Biochemist: What surface does this nanobody cover on the PH domain of zebrafish Pleckstrin homology domain-containing family J member 1?

Target: PTQRAAELGMRGPKKGDVVKKRFVKLIVNFLFYFRTDEDEPIGALLLEQCRVEREDLQVFSIVFLDEAERKYLFECDSQEQCAEWIDAIIKASY

Starting nanobody: QVQLVESGGGLVRTGGSLRLSCAASGSLSDFYSFKWYRQAPGLQREWIATITYRGTTYYASSVEGRFTGSRENEETVYLYLNNLEPEDTAVYYCEVKDLYSNQRYWGQGTQVTVSS

Predicted starting complex, target first:
Amino acid sequence: PTQRAAELGMRGPKKGDVVKKRFVKLIVNFLFYFRTDEDEPIGALLLEQCRVEREDLQVFSIVFLDEAERKYLFECDSQEQCAEWIDAIIKASY
Amino acid sequence: QVQLVESGGGLVRTGGSLRLSCAASGSLSDFYSFKWYRQAPGLQREWIATITYRGTTYYASSVEGRFTGSRENEETVYLYLNNLEPEDTAVYYCEVKDLYSNQRYWGQGTQVTVSS
Repeated sequence: PTQRAAELGMRGPKKGDVVKKRFVKLIVNFLFYFRTDEDEPIGALLLEQCRVEREDLQVFSIVFLDEAERKYLFECDSQEQCAEWIDAIIKASY
Repeated sequence: QVQLVESGGGLVRTGGSLRLSCAASGSLSDFYSFKWYRQAPGLQREWIATITYRGTTYYASSVEGRFTGSRENEETVYLYLNNLEPEDTAVYYCEVKDLYSNQRYWGQGTQVTVSS
């Protein structure tokens, strides 16, 4: 079952990517992201070989430890939500 | 390169008000936040406010209820200083942090002096 889900601001790792609203679901060790109100995901992040960091009061990042060091940024609605997402992702990446 | 310019400081009496502004220009990513700091003589620079990418504001307890931050547009933020007290005397600095690159940029500061 879904461990956590919310609408977050999300920015991908490529030059030129911009922050967009995404519905984000944590399922086991995958982070799926969707356009608002759609059932088909845009993509998924496998939470292996990554680190999660707090970048600002309401922003966390997931950095994948591949050659490109891909960095995804997520903006939450509160400091508390940010902390909860960070904790959940760390636990899921074990 | 990012340049920040603070303005709006000055001399006011206890109980007075000021509006500080911070204007950013140059090459920022699409994802950044603004912070306000102040530094009184002989003290360390103190964080006082954050204005997030979406415009949500957070304040240090020392200024909460008296200071209000707001975002004018993508490049400009304000800090409204109300009910000023002599201990608020400091140089006020704006910082922008590019949340993708983790680069931080500061302006030269604007002096606020509160007299009795």

Structural biologist: Mainly strands and adjoining loops, mixing hydrophobic and charged side chains. Every structure and effect here is a computational prediction, judged at the interface, rather than a measurement. Numbering runs sequentially along each chain, without an antibody scheme. Each trial changes the parent sequence, the best nanobody so far.

Biochemist: What does Leu99 to Asp do in CDR3?

Structural biologist: Predicted binding is reduced. Leucine packs against target Glu55, Asp56 and Val59, so aspartate probably meets repelling charges, though the variant has no reliable pose.

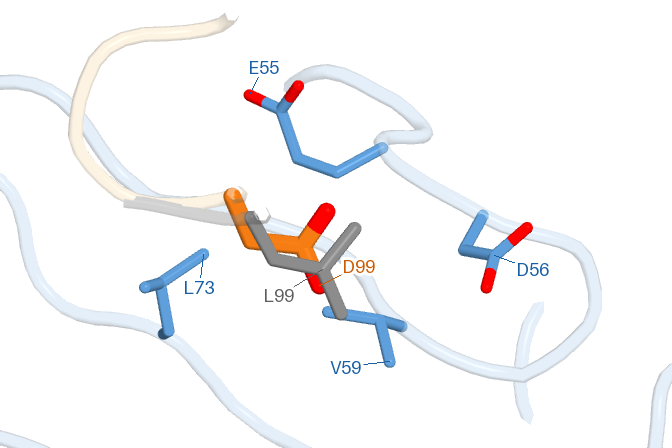
Leu99 to Asp, overlaid on the parent pose near Glu55 and Asp56, with the old side chain gray, the new orange and target residues blue. Dashes in these pictures mark polar contacts in a single prediction; a bond that most other predictions lack is treated as absent in the text.

Biochemist: And Asp30 to Ser, Ser33 to Arg and Tyr53 to Ile together?

Structural biologist: Predicted affinity decreases. The original residues respectively form a salt bridge with target Arg11, hydrogen-bond to Asp56 and touch Val19. The new arrangement is uncertain, and no single change can be blamed.

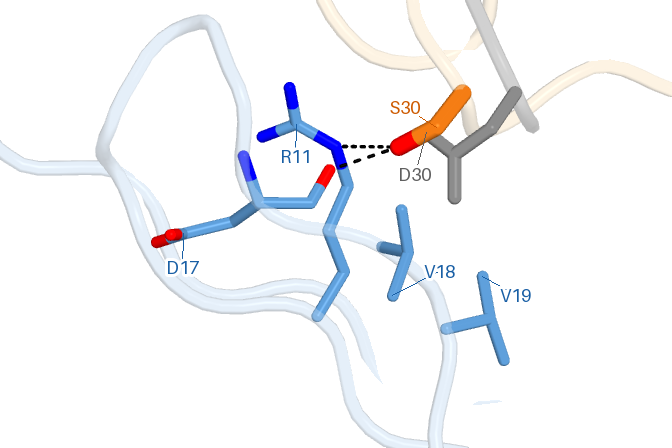
Asp30 to Ser near target Arg11 and Val18.

Biochemist: What about Leu99 to Phe?

Structural biologist: Predicted affinity is lower. Hydrophobicity alone apparently isn't enough beside target Asp56 and Val59, but without a dependable pose the cause stays unclear.

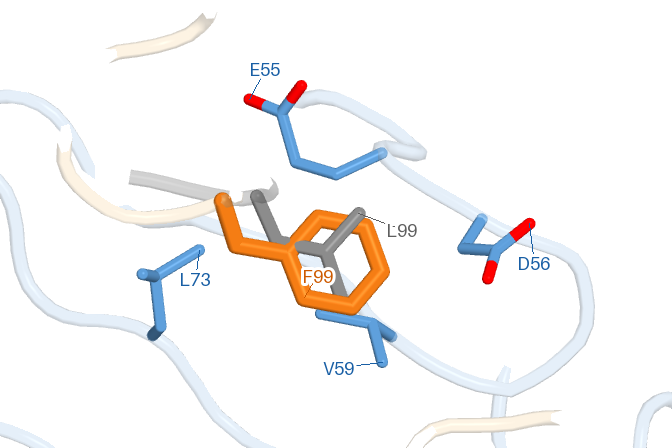
Leu99 to Phe, overlaid on the parent pose near target Asp56 and Val59.

Biochemist: Asp30 to Asn, Leu99 to Asn and Tyr100 to His?

Structural biologist: This trial reduces predicted binding and leaves the placement doubtful. It removes the charge facing target Arg11, the leucine against Val59 and the tyrosine against Pro13 and Leu73; any could matter.

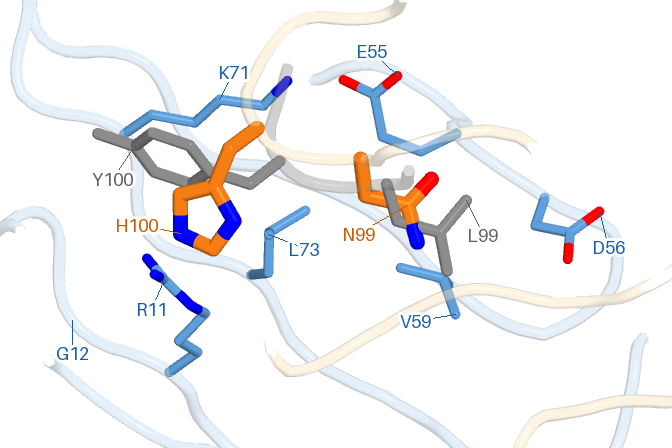
Tyr100 to His and Leu99 to Asn, overlaid on the parent pose near target Arg11, Asp56 and Leu73.

Biochemist: How about Thr50 to His, Leu99 to His and Asn102 to Arg?

Structural biologist: Predicted affinity decreases. In the parent, Thr50 touches target Leu57, Leu99 meets Val59, and Asn102 only grazes Glu55 and Lys71. No trustworthy pose shows how their replacements sit.

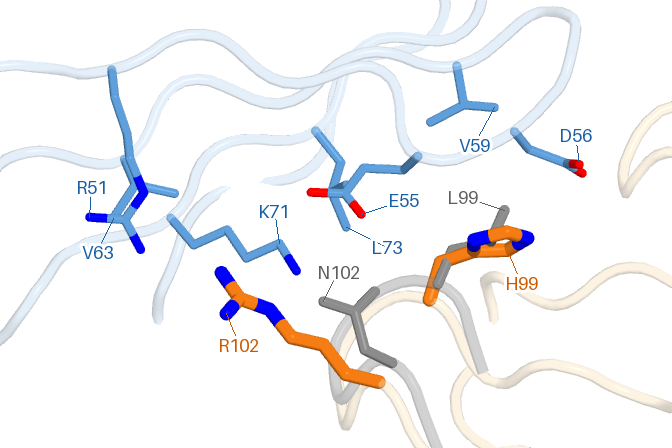
Leu99 to His and Asn102 to Arg, overlaid on the parent pose near target Glu55 and Lys71.

Biochemist: Ser33 to Ala with Tyr58 to Arg?

Structural biologist: The pair has lower predicted affinity. Alanine cannot keep serine's hydrogen bond to target Asp56, and arginine replaces a ring lying against Leu57, Gln58 and Gln79. The resulting geometry is unresolved.

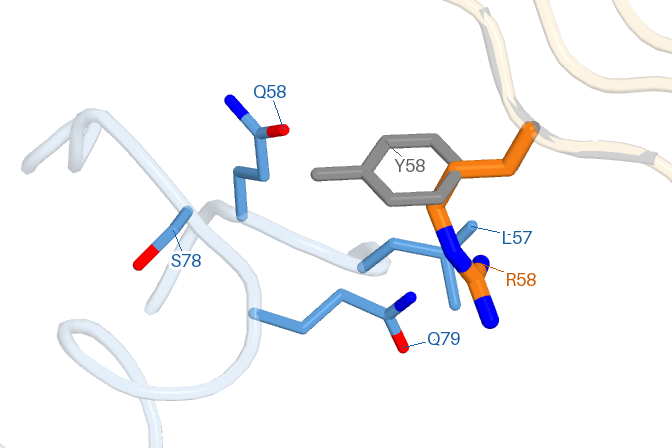
Tyr58 to Arg, overlaid on the parent pose near target Leu57, Gln58 and Gln79.

Biochemist: What happens with Lys35 to Tyr and Tyr100 to Trp?

Structural biologist: Predicted binding is improved, and both enter the parent sequence. In CDR1, Tyr35 replaces a salt bridge to target Asp56 with a hydrogen bond. In CDR3, Trp100 keeps the contacts with Arg11, Leu73 and, through its backbone, Lys71, while trading Pro13 for Lys15. Its broad ring may suit those long side chains, but the two effects cannot be separated.

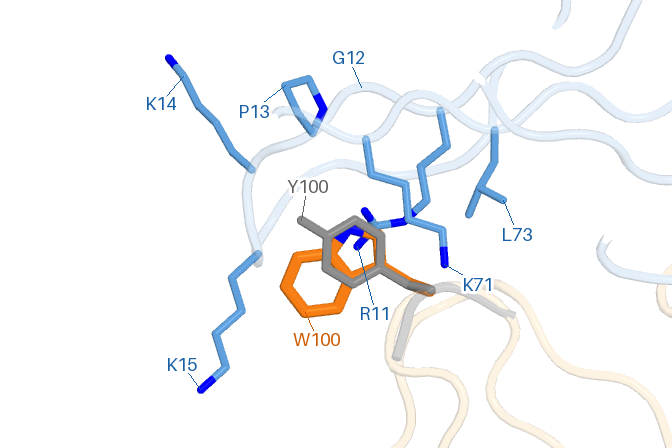
Tyr100 to Trp near target Arg11, Lys15 and Leu73.

Biochemist: Then Tyr35 to Phe, Lys97 to Gly and Leu99 to Phe?

Structural biologist: Predicted affinity decreases sharply, with no convincing pose. Gone are the hydroxyl that bonds to target Asp56, the lysine that bonds to Glu55's backbone and the leucine against Val59.

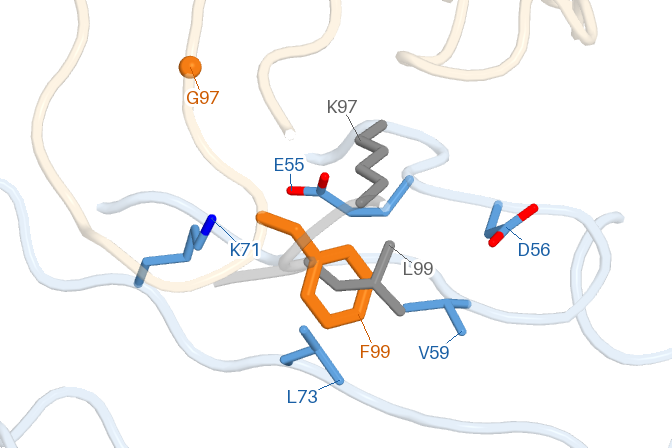
Leu99 to Phe and Lys97 to Gly near target Glu55, Asp56 and Val59.

Biochemist: What does Arg54 to Met do in CDR2?

Structural biologist: Predicted affinity increases, so Met54 is carried forward. Arginine's salt bridges to target Glu75 and Asp77 give way to packing against Gly9, Lys21 and Glu75, plus a backbone hydrogen bond to Glu75. A neutral, flexible chain may sit more comfortably beside Lys21. The nanobody's Thr52 and Thr56 gain hydrogen bonds to target Glu75 and Gln58, respectively, although CDR3 loses a hydrogen bond to Lys71 and its Lys15 contact.

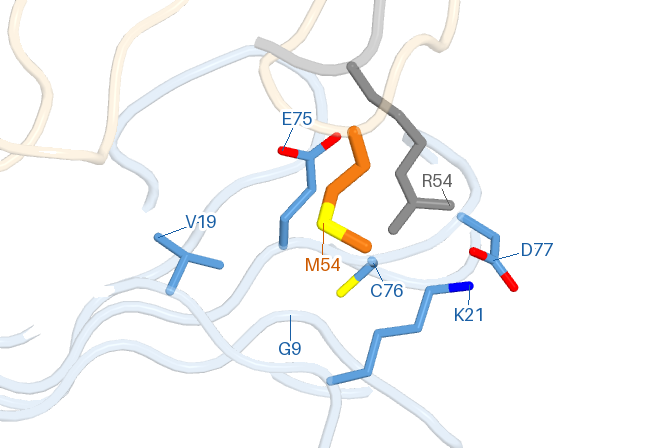
Arg54 to Met near target Gly9, Lys21 and Glu75.

Biochemist: Tyr35 to Phe with Thr56 to Leu?

Structural biologist: Predicted binding is greatly reduced. Each change removes a hydroxyl, one bonded to target Asp56, the other to Gln58. That may explain it, though the complex cannot be modelled with confidence.

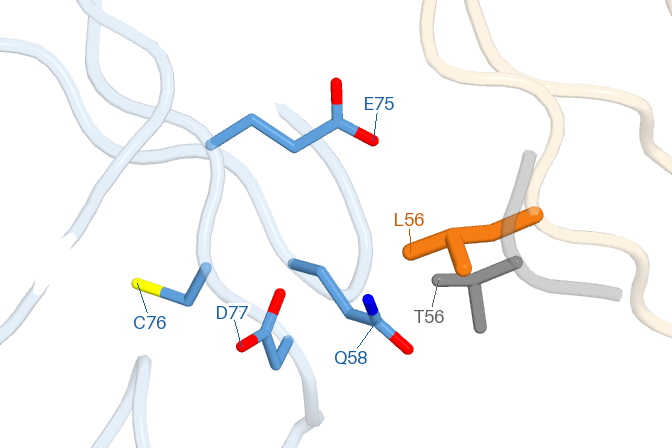
Thr56 to Leu near target Gln58.

Biochemist: Phe31 to Leu, Tyr35 to Ser and Tyr53 to Leu?

Structural biologist: Predicted affinity is much lower, and the pose is uncertain. Smaller side chains may fail to cover target Val19, Val59 and Leu73, or to reach Asp56.

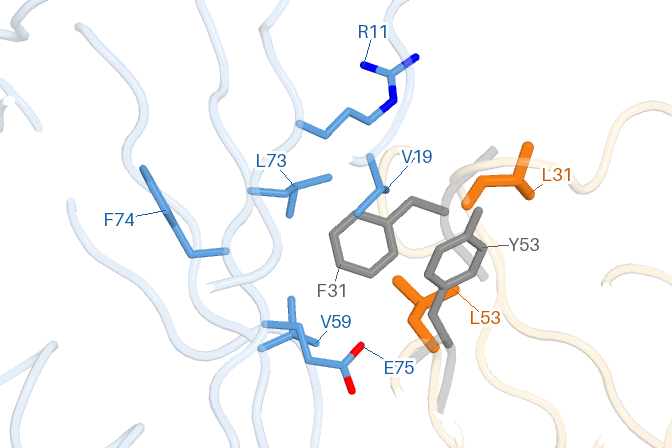
Phe31 to Leu and Tyr53 to Leu, overlaid on the parent pose near target Val19 and Leu73.

Biochemist: And Ser29 to Pro, Phe34 to Val and Leu99 to Tyr?

Structural biologist: Predicted binding is greatly improved, and all three join the parent sequence. Tyr99 keeps leucine's packing on target Asp56 and Val59, reaches Leu73, hydrogen-bonds to Asp56 and restores the backbone bond to Lys71. A ring with a hydroxyl plausibly suits this partly acidic patch. Pro29 and Val34 make no lasting target contact but could reshape CDR1, so tyrosine cannot take sole credit. Elsewhere, Phe31 gains target Phe74 and Tyr53's backbone bonds to Glu75, while Ser33, Thr50 and Thr52 lose contacts with Asp56, Leu57 and Gln58, respectively.

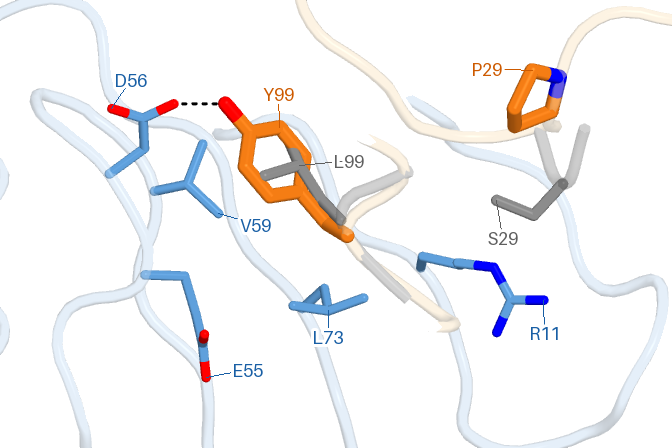
Leu99 to Tyr and Ser29 to Pro, with target Arg11, Asp56, Val59 and Leu73.

Biochemist: What about Phe31 to Ser, Tyr35 to Lys and Thr52 to Ser?

Structural biologist: There is a large decrease in predicted affinity, without a credible pose. Phe31's broad packing is given up, and the hydrogen-bond partners of target Asp56 and Glu75 are altered, so the cause is ambiguous.

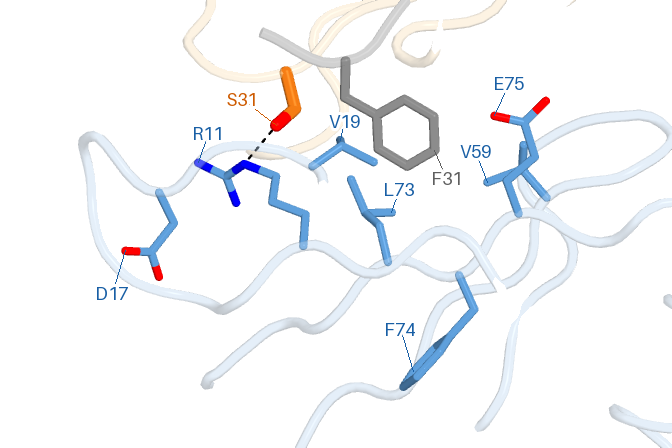
Phe31 to Ser near target Val19, Val59 and Leu73.

Biochemist: Tyr35 to Glu alone?

Structural biologist: Predicted binding is reduced. A hydrogen-bond donor to target Asp56 becomes a negative charge close to it, which probably causes repulsion.

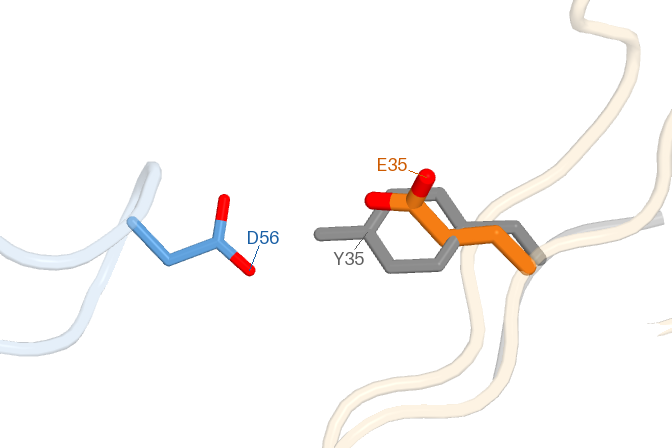
Tyr35 to Glu beside target Asp56.

Biochemist: And Phe31 to Gln?

Structural biologist: Predicted affinity decreases steeply. Phenylalanine contacts target Arg11, Val19, Val59, Leu73, Phe74 and Glu75. A polar amide probably suits that largely hydrophobic patch poorly, though its placement is unreliable.

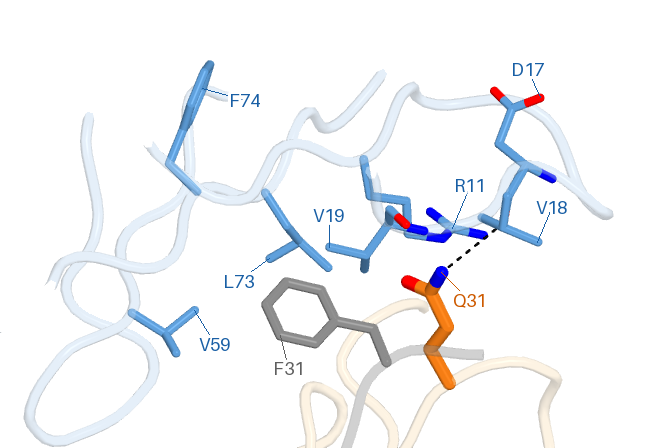
Phe31 to Gln near target Arg11, Val19 and Leu73.

Biochemist: What does Tyr58 to Lys do in CDR2?

Structural biologist: It lowers predicted affinity. Tyrosine rests against target Leu57, Gln58 and Gln79 and hydrogen-bonds to Gln58, whereas lysine holds no steady contact.

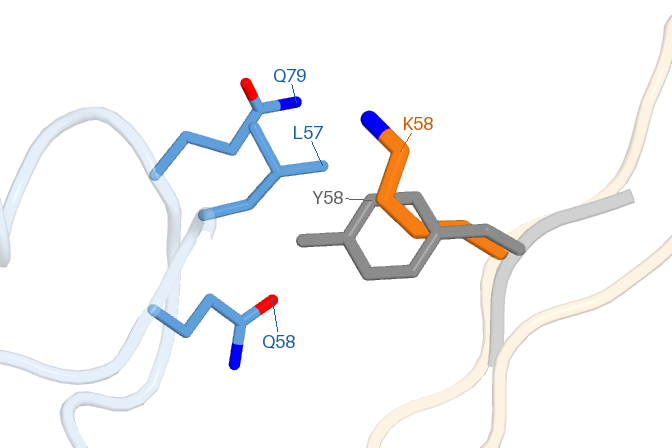
Tyr58 to Lys near target Leu57, Gln58 and Gln79.

Biochemist: And Tyr58 to Ala?

Structural biologist: Predicted binding is reduced. Alanine makes no persistent contact, and the nanobody's Thr56 loses its hydrogen bond to target Gln58, suggesting the ring also supports its neighbor.

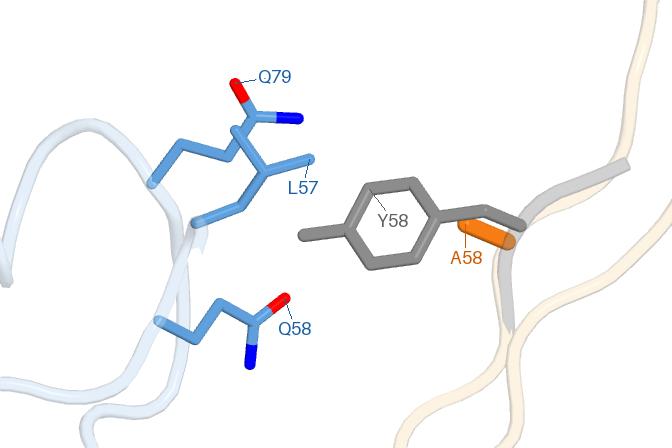
Tyr58 to Ala beside target Leu57, Gln58 and Gln79.

Biochemist: How does Phe31 to Ala fare?

Structural biologist: Predicted affinity is far lower. No dependable pose emerges, but a methyl group presumably cannot replace the ring spanning target Val19, Val59 and Leu73.

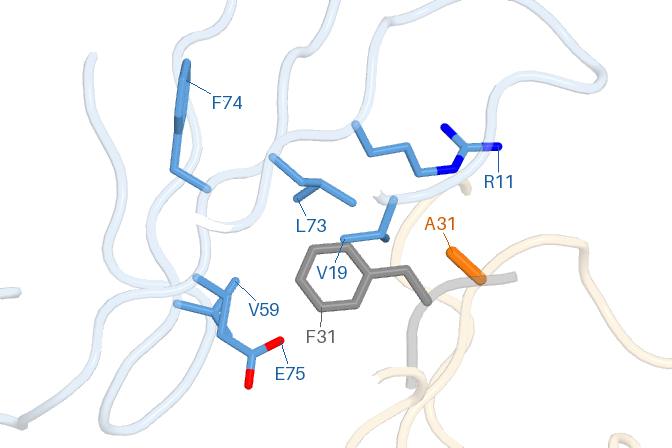
Phe31 to Ala near target Val19, Val59 and Leu73.

Biochemist: Which design is best overall?

Structural biologist: The one carrying Pro29, Val34, Tyr35, Met54, Tyr99 and Trp100. Its interface is confidently modelled, and its predicted affinity is much higher than at the start.

Final nanobody: QVQLVESGGGLVRTGGSLRLSCAASGSLPDFYSVYWYRQAPGLQREWIATITYMGTTYYASSVEGRFTGSRENEETVYLYLNNLEPEDTAVYYCEVKDYWSNQRYWGQGTQVTVSS

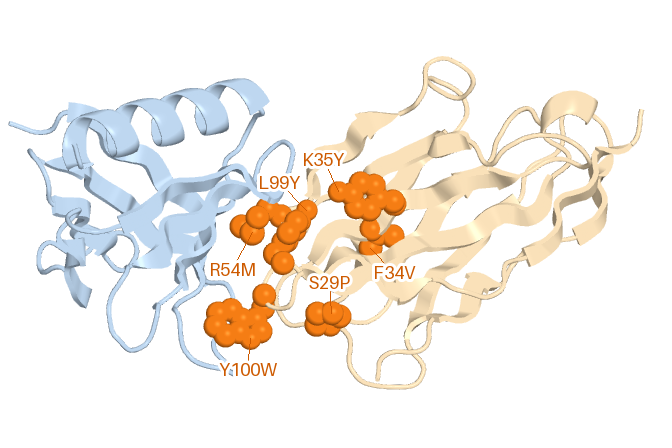
The final complex, with the target pale blue, the nanobody pale orange and changed side chains as orange spheres.

Biochemist: So what does this target want from a binder?

Structural biologist: The predictions favor aromatic packing with well-placed hydrogen bonds. The clearest cases are Phe31 over target Val19, Val59 and Leu73, and Tyr58 against target Leu57, Gln58 and Gln79. They also favor neutral Met54 over arginine beside target Lys21 and Glu75.

Tyr35 and Tyr99, both hydrogen-bonding to target Asp56, and Trp100, finally against Arg11, Pro13 and Lys71, are favored too, though each arrives with other changes. Supporting links join nanobody Asp30 to target Arg11, Thr52 to Glu75, Thr56 to Gln58 and Lys97 to Glu55's backbone.

The predictions disfavor acidic side chains at nanobody positions 35 and 99, facing target Asp56, small or polar replacements for Phe31, and removing the ring at position 58. Phenylalanine at 99 is also disfavored, so a ring alone seems insufficient there.